Engineer: A helical glutamate, set among hydrophobic and basic residues, marks our site on a CopY family transcriptional regulator from Candidatus Bathyarchaeota archaeon RBG_13_52_12.

The target is: MMKNIEYDMSQIGLRAVVKEWQEKVLRVVWETGEGINSRMVYEKVNKLLGSESISRASVINFLEDMREMGVLRGEERTGKGGHHWVYFPALDEAGFKRFVAEKLISSLLKSFPEETRKAIRST

The starting binder, a nanobody, is: EVQLQASGGGLVQAGGSLRLSCAASRSLYSFLAAGWYRQAPGKQRELVASIDIIEDTKYPDSVKGRFAISRDNAENTVYLQMNSLKPEDTAVYYCNTEDFSRRQFWGQGTQVTVSS

A model of the two together, with the target as the first chain:
Amino acid sequence: MMKNIEYDMSQIGLRAVVKEWQEKVLRVVWETGEGINSRMVYEKVNKLLGSESISRASVINFLEDMREMGVLRGEERTGKGGHHWVYFPALDEAGFKRFVAEKLISSLLKSFPEETRKAIRST
Amino acid sequence: EVQLQASGGGLVQAGGSLRLSCAASRSLYSFLAAGWYRQAPGKQRELVASIDIIEDTKYPDSVKGRFAISRDNAENTVYLQMNSLKPEDTAVYYCNTEDFSRRQFWGQGTQVTVSS
């Protein structure tokens, strides 16, 4: 199951594919490395945003989207409060950028197979 | 959930041909690459053909010129055409796909037996 990537051609870098708070989510997970639950991600990201905040539900949905896409990895754990996910990087930042590039190229190949192949081979 | 269904194996005389098929449960545009591997008893699984999203192919020297991998995007199926088969090609053949997060998915094997 794959989620669609939306690319904003008016932006540069990771902001072309994720919002600012989403970038902070990914960086928190990448920097932690050993695994982090959604509550800790939510707390860390909101601290980094200063006076603005993002709901816990938004953070959880984004973490799950990234896990389903294979950008993050997760382990379901049982503890007090029931089941919860612990998230790990499956791709580092360079791997994520490559993932985005390859998915976008594949989408173009589906729509314009001959033209996309020619464009790739001429550059 | 990616499922791969491999088929087309069988018994064939040396010099003969077989065509293996690998039907994917998702669009082939969901994968960076697809390939065929084989494993003979007591040996490690080895790559025999791969094809990427721009349809570039790779083969080891042992099958180059005899095997051809292709993909049918409308049928979500990857093929391996095996010609000039030799007894040493006898193995269980597995198809494989790799997605954009580098996760690998494997089909069940199909037996190819080449008699002299």

How do they meet?

Analyst: That glutamate, target Glu102, touches binder Leu32 in CDR1 and binder Phe100 and Arg102 in CDR3. The remaining binding loop, CDR2, reaches target Ser106, Leu109, Arg117 and Arg121. Numbering is sequential along each chain. All structures here are modeled, and the binding effects estimated from them have not been tested experimentally.

Engineer: The first mutant changes binder Ser101 to Asn and Arg102 to Trp. What happens?

Analyst: The serine rests against target Gly70 and Phe99, while the arginine forms a salt bridge with target Glu102, near the like-charged Arg98. Replacing both is predicted to be very damaging. No reliable pose emerges; lost charge or added bulk could be responsible.

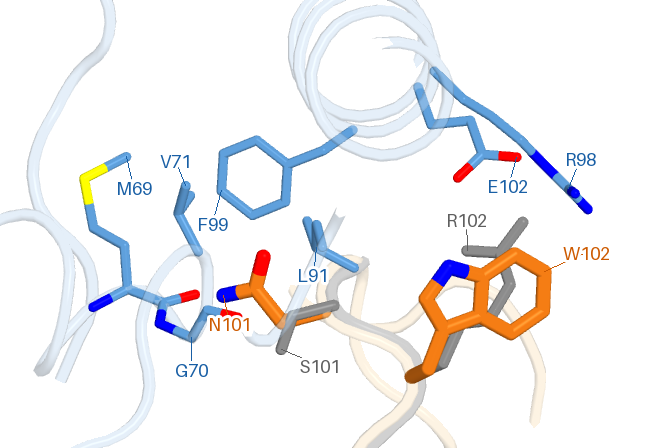
Ser101 to Asn and Arg102 to Trp, overlaid on the earlier pose near target Gly70, Phe99 and Glu102, with old side chains gray, new ones orange and target residues blue. In every panel, a dashed line is a polar contact in that particular model; the discussion ignores those that don't recur across predictions.

Engineer: What about Arg102 to Asp alone, at that same salt bridge?

Analyst: Computed binding goes down sharply, and the binder's placement is uncertain. Aspartate might suit target Arg98, but it probably turns attraction to Glu102 into repulsion.

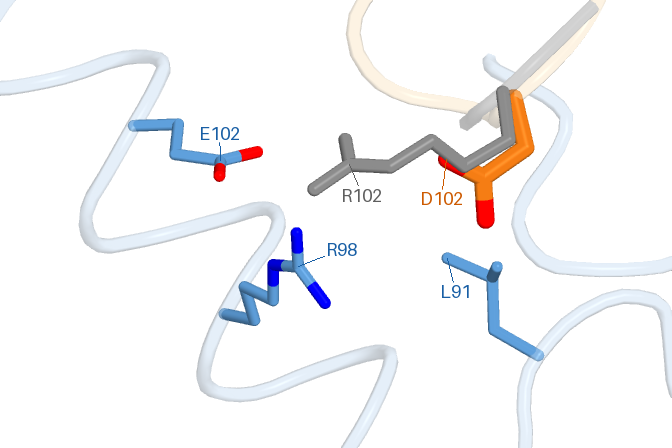
Arg102 to Asp, overlaid on the earlier pose beside target Arg98 and Glu102.

Engineer: Binder Phe100 lies against target Phe99, Glu102, Lys103 and Ser106. How does Phe100 to Leu fare?

Analyst: It is predicted to weaken binding greatly, leaving no dependable pose. Leucine is still hydrophobic, so its shorter, branched shape may fit this stretch of helix poorly.

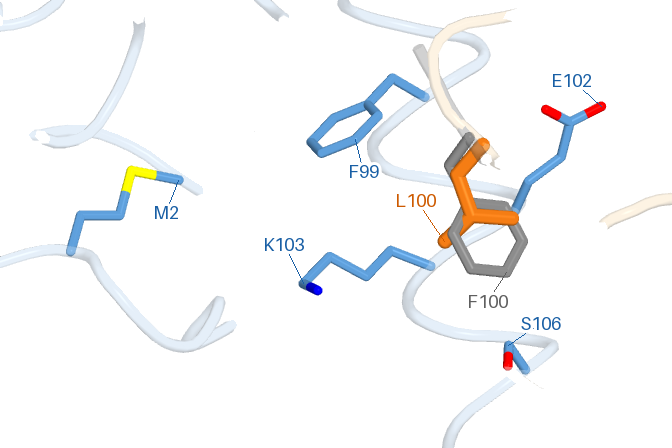
Phe100 to Leu, with target Phe99, Glu102, Lys103 and Ser106.

Engineer: And Arg102 to Lys, keeping a positive charge opposite target Glu102?

Analyst: The predicted effect is negative, though less severe than with aspartate. The pose is uncertain, but charge alone seems insufficient. Arginine's longer reach and broad hydrogen-bonding head may matter too.

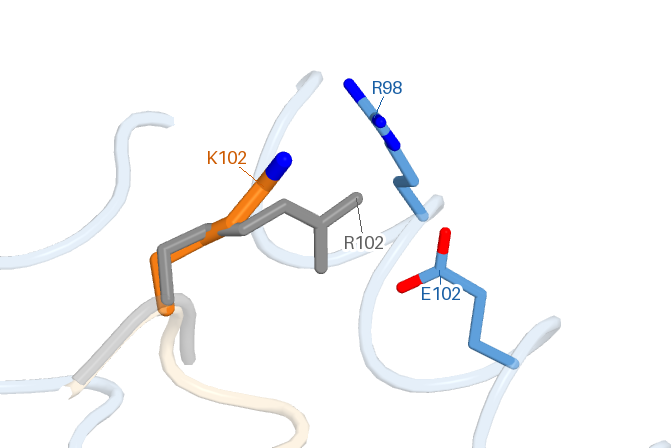
Arg102 to Lys, superimposed on the earlier pose near target Arg98 and Glu102.

Engineer: Binder Tyr29 contacts target Leu109 and Lys110 and makes a backbone hydrogen bond to Ser106. What does Tyr29 to Arg do?

Analyst: It is predicted to be very harmful, and no convincing complex forms. Plausibly, it removes the ring's packing while bringing a positive charge near target Lys110.

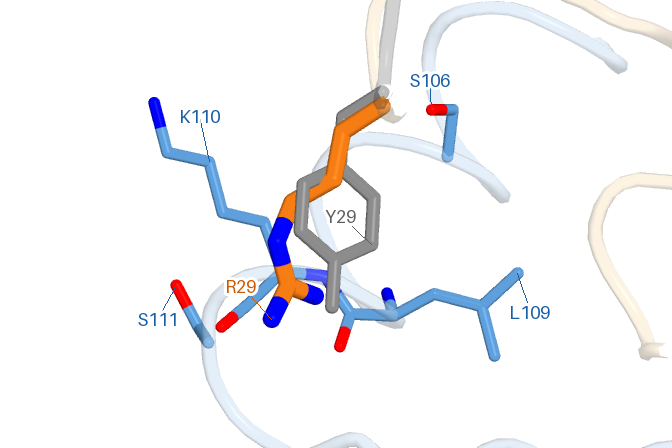
Tyr29 to Arg, overlaid on the earlier pose by target Ser106, Leu109 and Lys110.

Engineer: Next is Ser101 to Ala, where the binder meets target Gly70 and Phe99.

Analyst: Computed binding goes up, and this becomes the working design. Alanine keeps the same partners, so contacts alone don't explain the gain. Perhaps this nonpolar spot prefers a methyl group to a hydroxyl that must shed water.

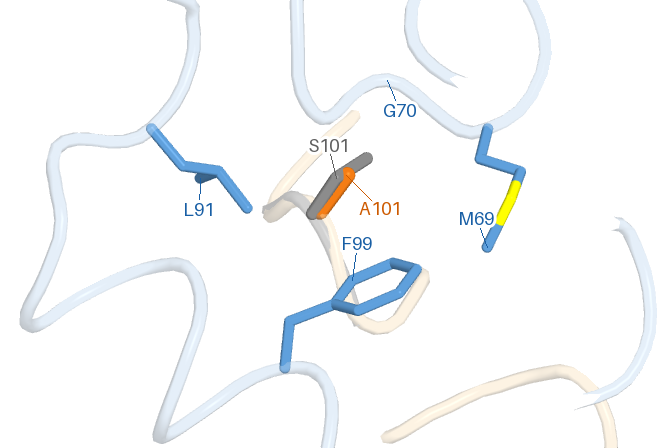
Ser101 to Ala, with target Met69, Gly70, Leu91 and Phe99.

Engineer: On that background, what about Ile54 to Gln with Arg102 to Trp?

Analyst: The isoleucine touches target Leu109; the arginine bridges to target Glu102 and now also leans on Arg98. The pair is predicted to be highly damaging. Without a trustworthy pose, I can only suspect lost hydrophobic contact, lost charge pairing, or both.

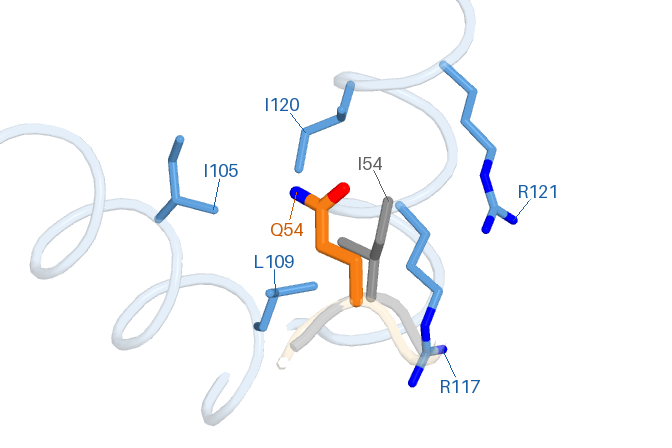
Ile54 to Gln, placed on the earlier pose near target Leu109, Ile120 and Arg121.

Engineer: Suppose Tyr29 to Arg comes with Leu32 to Ser. The tyrosine covers target Leu109 and Lys110, and the leucine touches Glu102.

Analyst: Computed binding drops steeply, with no settled pose. Arginine at 29 is already unfavorable alone, so this says little about the serine except that it offers no rescue.

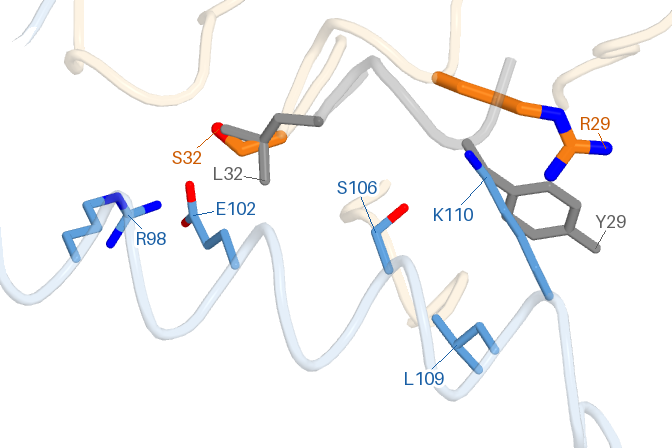
Tyr29 to Arg and Leu32 to Ser, with target Glu102, Leu109 and Lys110.

Engineer: How about Tyr29 to Phe with Ile54 to Glu? Both original residues touch target Leu109.

Analyst: The predicted effect is strongly negative, and the geometry is unresolved. Phenylalanine keeps the ring, making a charge beside target Leu109 the likelier problem, but the missing tyrosine hydroxyl could also matter.

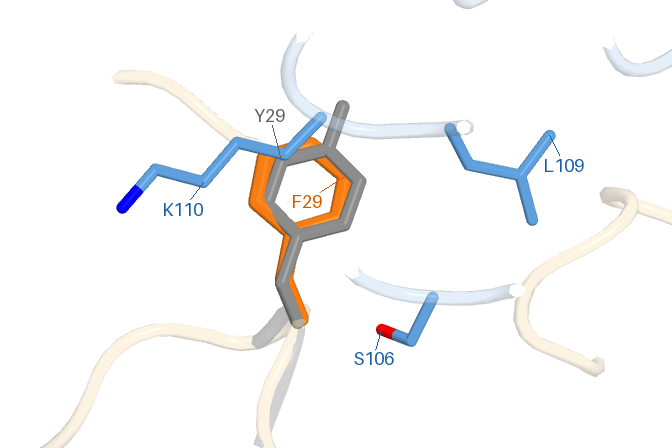
Tyr29 to Phe, overlaid on the earlier pose beside target Ser106, Leu109 and Lys110.

Engineer: Take Ile54 to Leu, beside target Leu109, with Phe100 to Met, against target Phe99, Glu102, Lys103 and Ser106.

Analyst: This is predicted to be advantageous, and both substitutions enter the working design. Leu54 keeps target Leu109 and adds Ile120. Met100 gives up target Ser106 but retains the other partners. Leucine may reach further across the hydrophobic patch, and flexible methionine may follow the helix well, but neither can be credited separately.

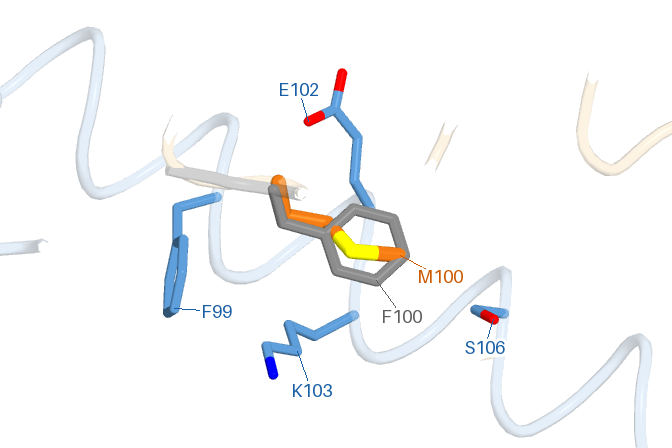
Phe100 to Met, with target Phe99, Glu102, Lys103 and Ser106.

Engineer: What if we combine Met100 to Phe with Arg102 to Gly?

Analyst: The methionine lies on target Phe99, Glu102 and Lys103, and the arginine pairs with Glu102. This mutant is predicted to weaken binding severely and has no reliable pose. Since phenylalanine fits in earlier designs, suspicion falls mainly on glycine, which cannot form the salt bridge and may loosen the loop.

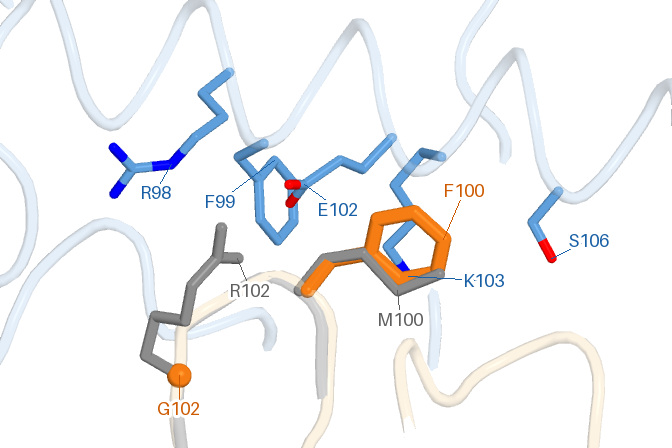
Met100 to Phe and Arg102 to Gly, on the earlier pose near target Arg98, Phe99 and Glu102.

Engineer: Now Tyr29 to Lys, beside target Leu109 and Lys110, together with Arg103 to His?

Analyst: Binder Arg103 currently hydrogen-bonds to the backbone of target Glu68 and Met69. Computed binding goes far down, leaving the placement unclear. Histidine may be too short for those bonds, and lysine may be repelled by target Lys110.

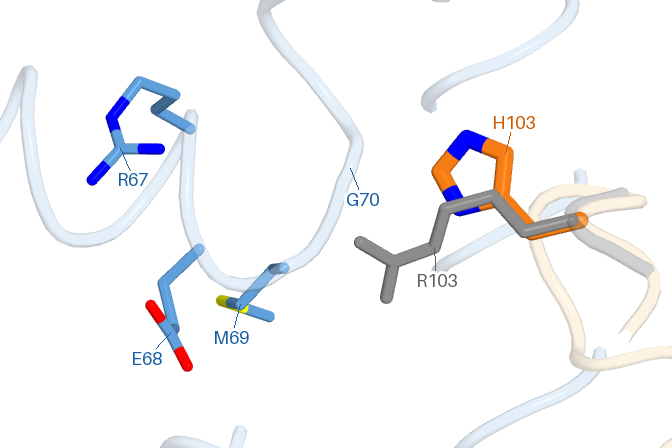
Arg103 to His, superimposed on the earlier pose by target Glu68 and Met69.

Engineer: Consider Leu54 to Glu with Met100 to Phe. The leucine meets target Leu109 and Ile120, the methionine Phe99, Glu102 and Lys103.

Analyst: That is predicted to be very harmful. Phe100 recovers its earlier contacts, including target Ser106, but Glu54 only grazes target Leu109, Arg117 and Ile120. Binder Asp56 also loses its salt bridge to target Arg121. Position 54 apparently needs hydrophobic packing, despite the arginines nearby.

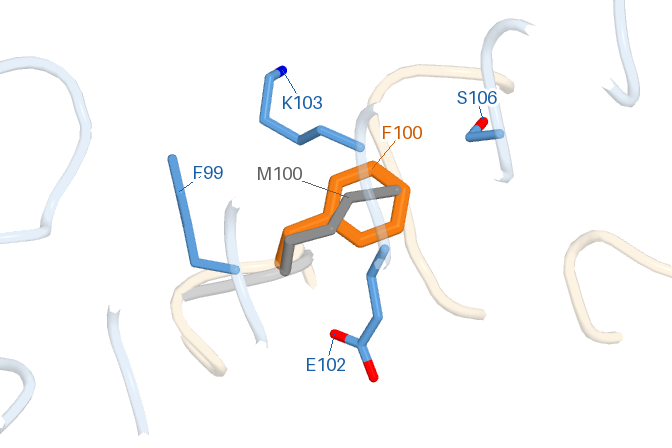
Met100 to Phe, with target Phe99, Glu102, Lys103 and Ser106.

Engineer: What of Tyr29 to Ile with Asp56 to Tyr, changing the ring on target Leu109 and Lys110 and the partner of Arg121?

Analyst: The predicted effect is large and negative, with no credible pose. Tyrosine cannot replace the acid's charge, and isoleucine may cover less surface than the ring. Either could account for it.

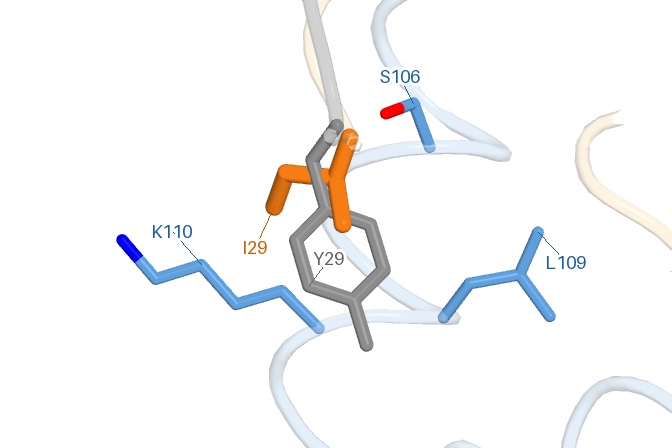
Tyr29 to Ile, with target Ser106, Leu109 and Lys110.

Engineer: And Tyr29 to Ser alone, at that contact with target Ser106, Leu109 and Lys110?

Analyst: Computed binding falls substantially. Serine keeps the backbone hydrogen bond to target Ser106 but loses the packing against Leu109 and Lys110. A backbone hydrogen bond gained between binder Leu54 and target Arg121 does not compensate. This is the clearest suggestion that the tyrosine side chain itself matters.

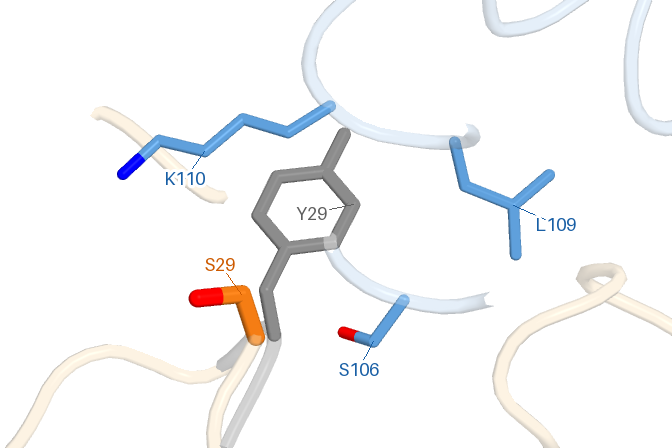
Tyr29 to Ser, beside target Ser106, Leu109 and Lys110.

Engineer: How do Met100 to Val and Ala101 to Ser fare together?

Analyst: Both current residues touch target Phe99, with the methionine also on Glu102 and Lys103 and the alanine on Gly70. The combination is predicted to be severely damaging, and its pose is undetermined. It undoes the favorable alanine substitution, and valine probably lacks methionine's reach.

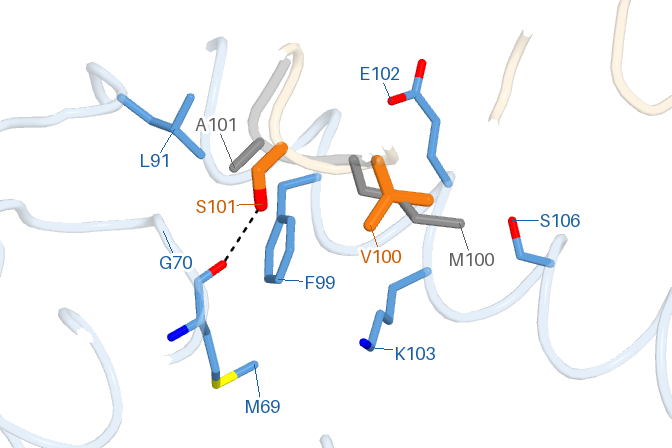
Met100 to Val and Ala101 to Ser, with target Gly70, Phe99, Glu102 and Lys103.

Engineer: What about Tyr29 to Asn, over target Leu109 and Lys110, with Arg103 to Lys, facing the backbone of target Glu68 and Met69?

Analyst: They are predicted to weaken binding greatly, and no dependable arrangement appears. Asparagine lacks the ring's surface, while lysine may not reproduce arginine's spread of hydrogen bonds. Their shares cannot be separated.

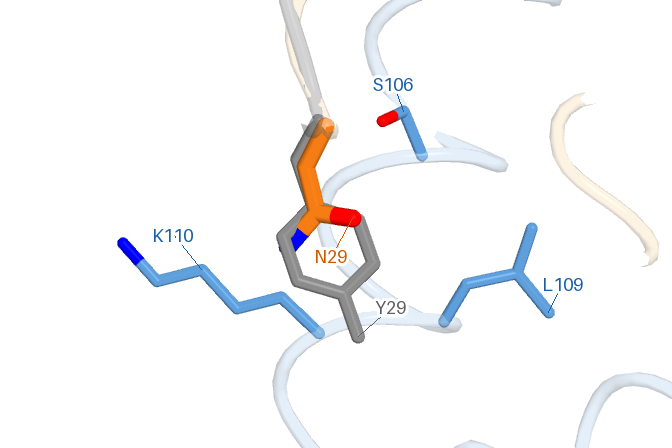
Tyr29 to Asn, overlaid on the earlier pose near target Ser106, Leu109 and Lys110.

Engineer: And Leu32 to Val with Ile53 to Met? At this stage the leucine touches target Glu102, and the isoleucine Leu109.

Analyst: The pair is predicted to be helpful and joins the working design. Val32 keeps target Glu102, while Met53 spans target Glu102, Ile105, Ser106 and Leu109. Binder Leu54 also gains a backbone hydrogen bond to target Arg121. Methionine's wider coverage is a plausible reason, although valine may contribute.

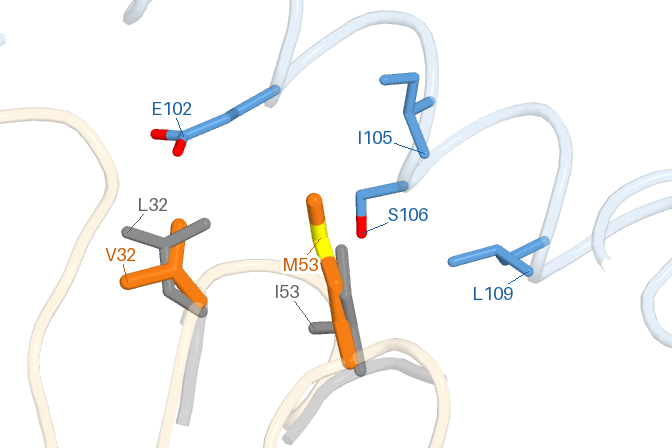
Ile53 to Met and Leu32 to Val, with target Glu102, Ile105, Ser106 and Leu109.

Engineer: Which design comes out best overall?

Analyst: The one carrying Leu32 to Val, Ile53 to Met, Ile54 to Leu, Phe100 to Met and Ser101 to Ala. Its predicted binding is far better than the starting design's, and its interface is modeled with confidence.

Its sequence is: EVQLQASGGGLVQAGGSLRLSCAASRSLYSFVAAGWYRQAPGKQRELVASIDMLEDTKYPDSVKGRFAISRDNAENTVYLQMNSLKPEDTAVYYCNTEDMARRQFWGQGTQVTVSS

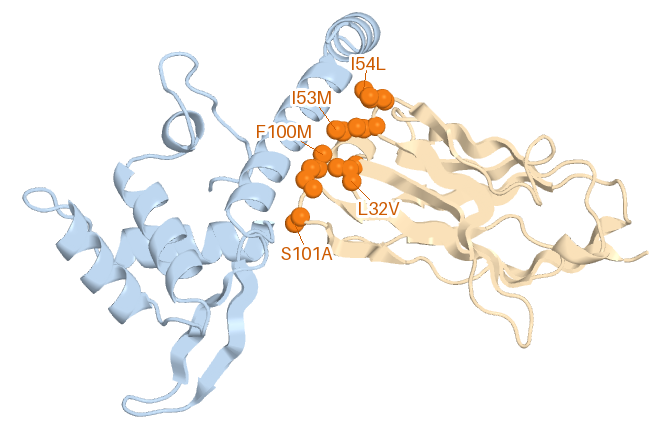
The whole final complex, with the target pale blue, the binder pale orange and side chains that differ from the start as orange spheres.

Engineer: So what does this target want from a binder?

Analyst: The predictions favor nonpolar side chains fitted along the target's helical surface from Phe99 to Ile120. On the binder, that means flexible methionines at 53 and 100, leucine at 54, valine at 32 and a small alanine at 101, though only the alanine's benefit is seen in isolation. Tyr29 supplies a ring over target Leu109 and Lys110.

They also favor keeping the polar anchors: binder Arg102 against target Glu102, binder Arg103 on the backbone of target Glu68 and Met69, and binder Glu55 and Asp56 opposite target Arg117 and Arg121. Arg102 has the firmest support, since Arg103 and Asp56 change only alongside other residues and Glu55 never varies. The models argue against replacing Arg102, even with lysine, against small or positively charged residues at 29, against polar or acidic ones at 54, and against shorter, branched ones at 100.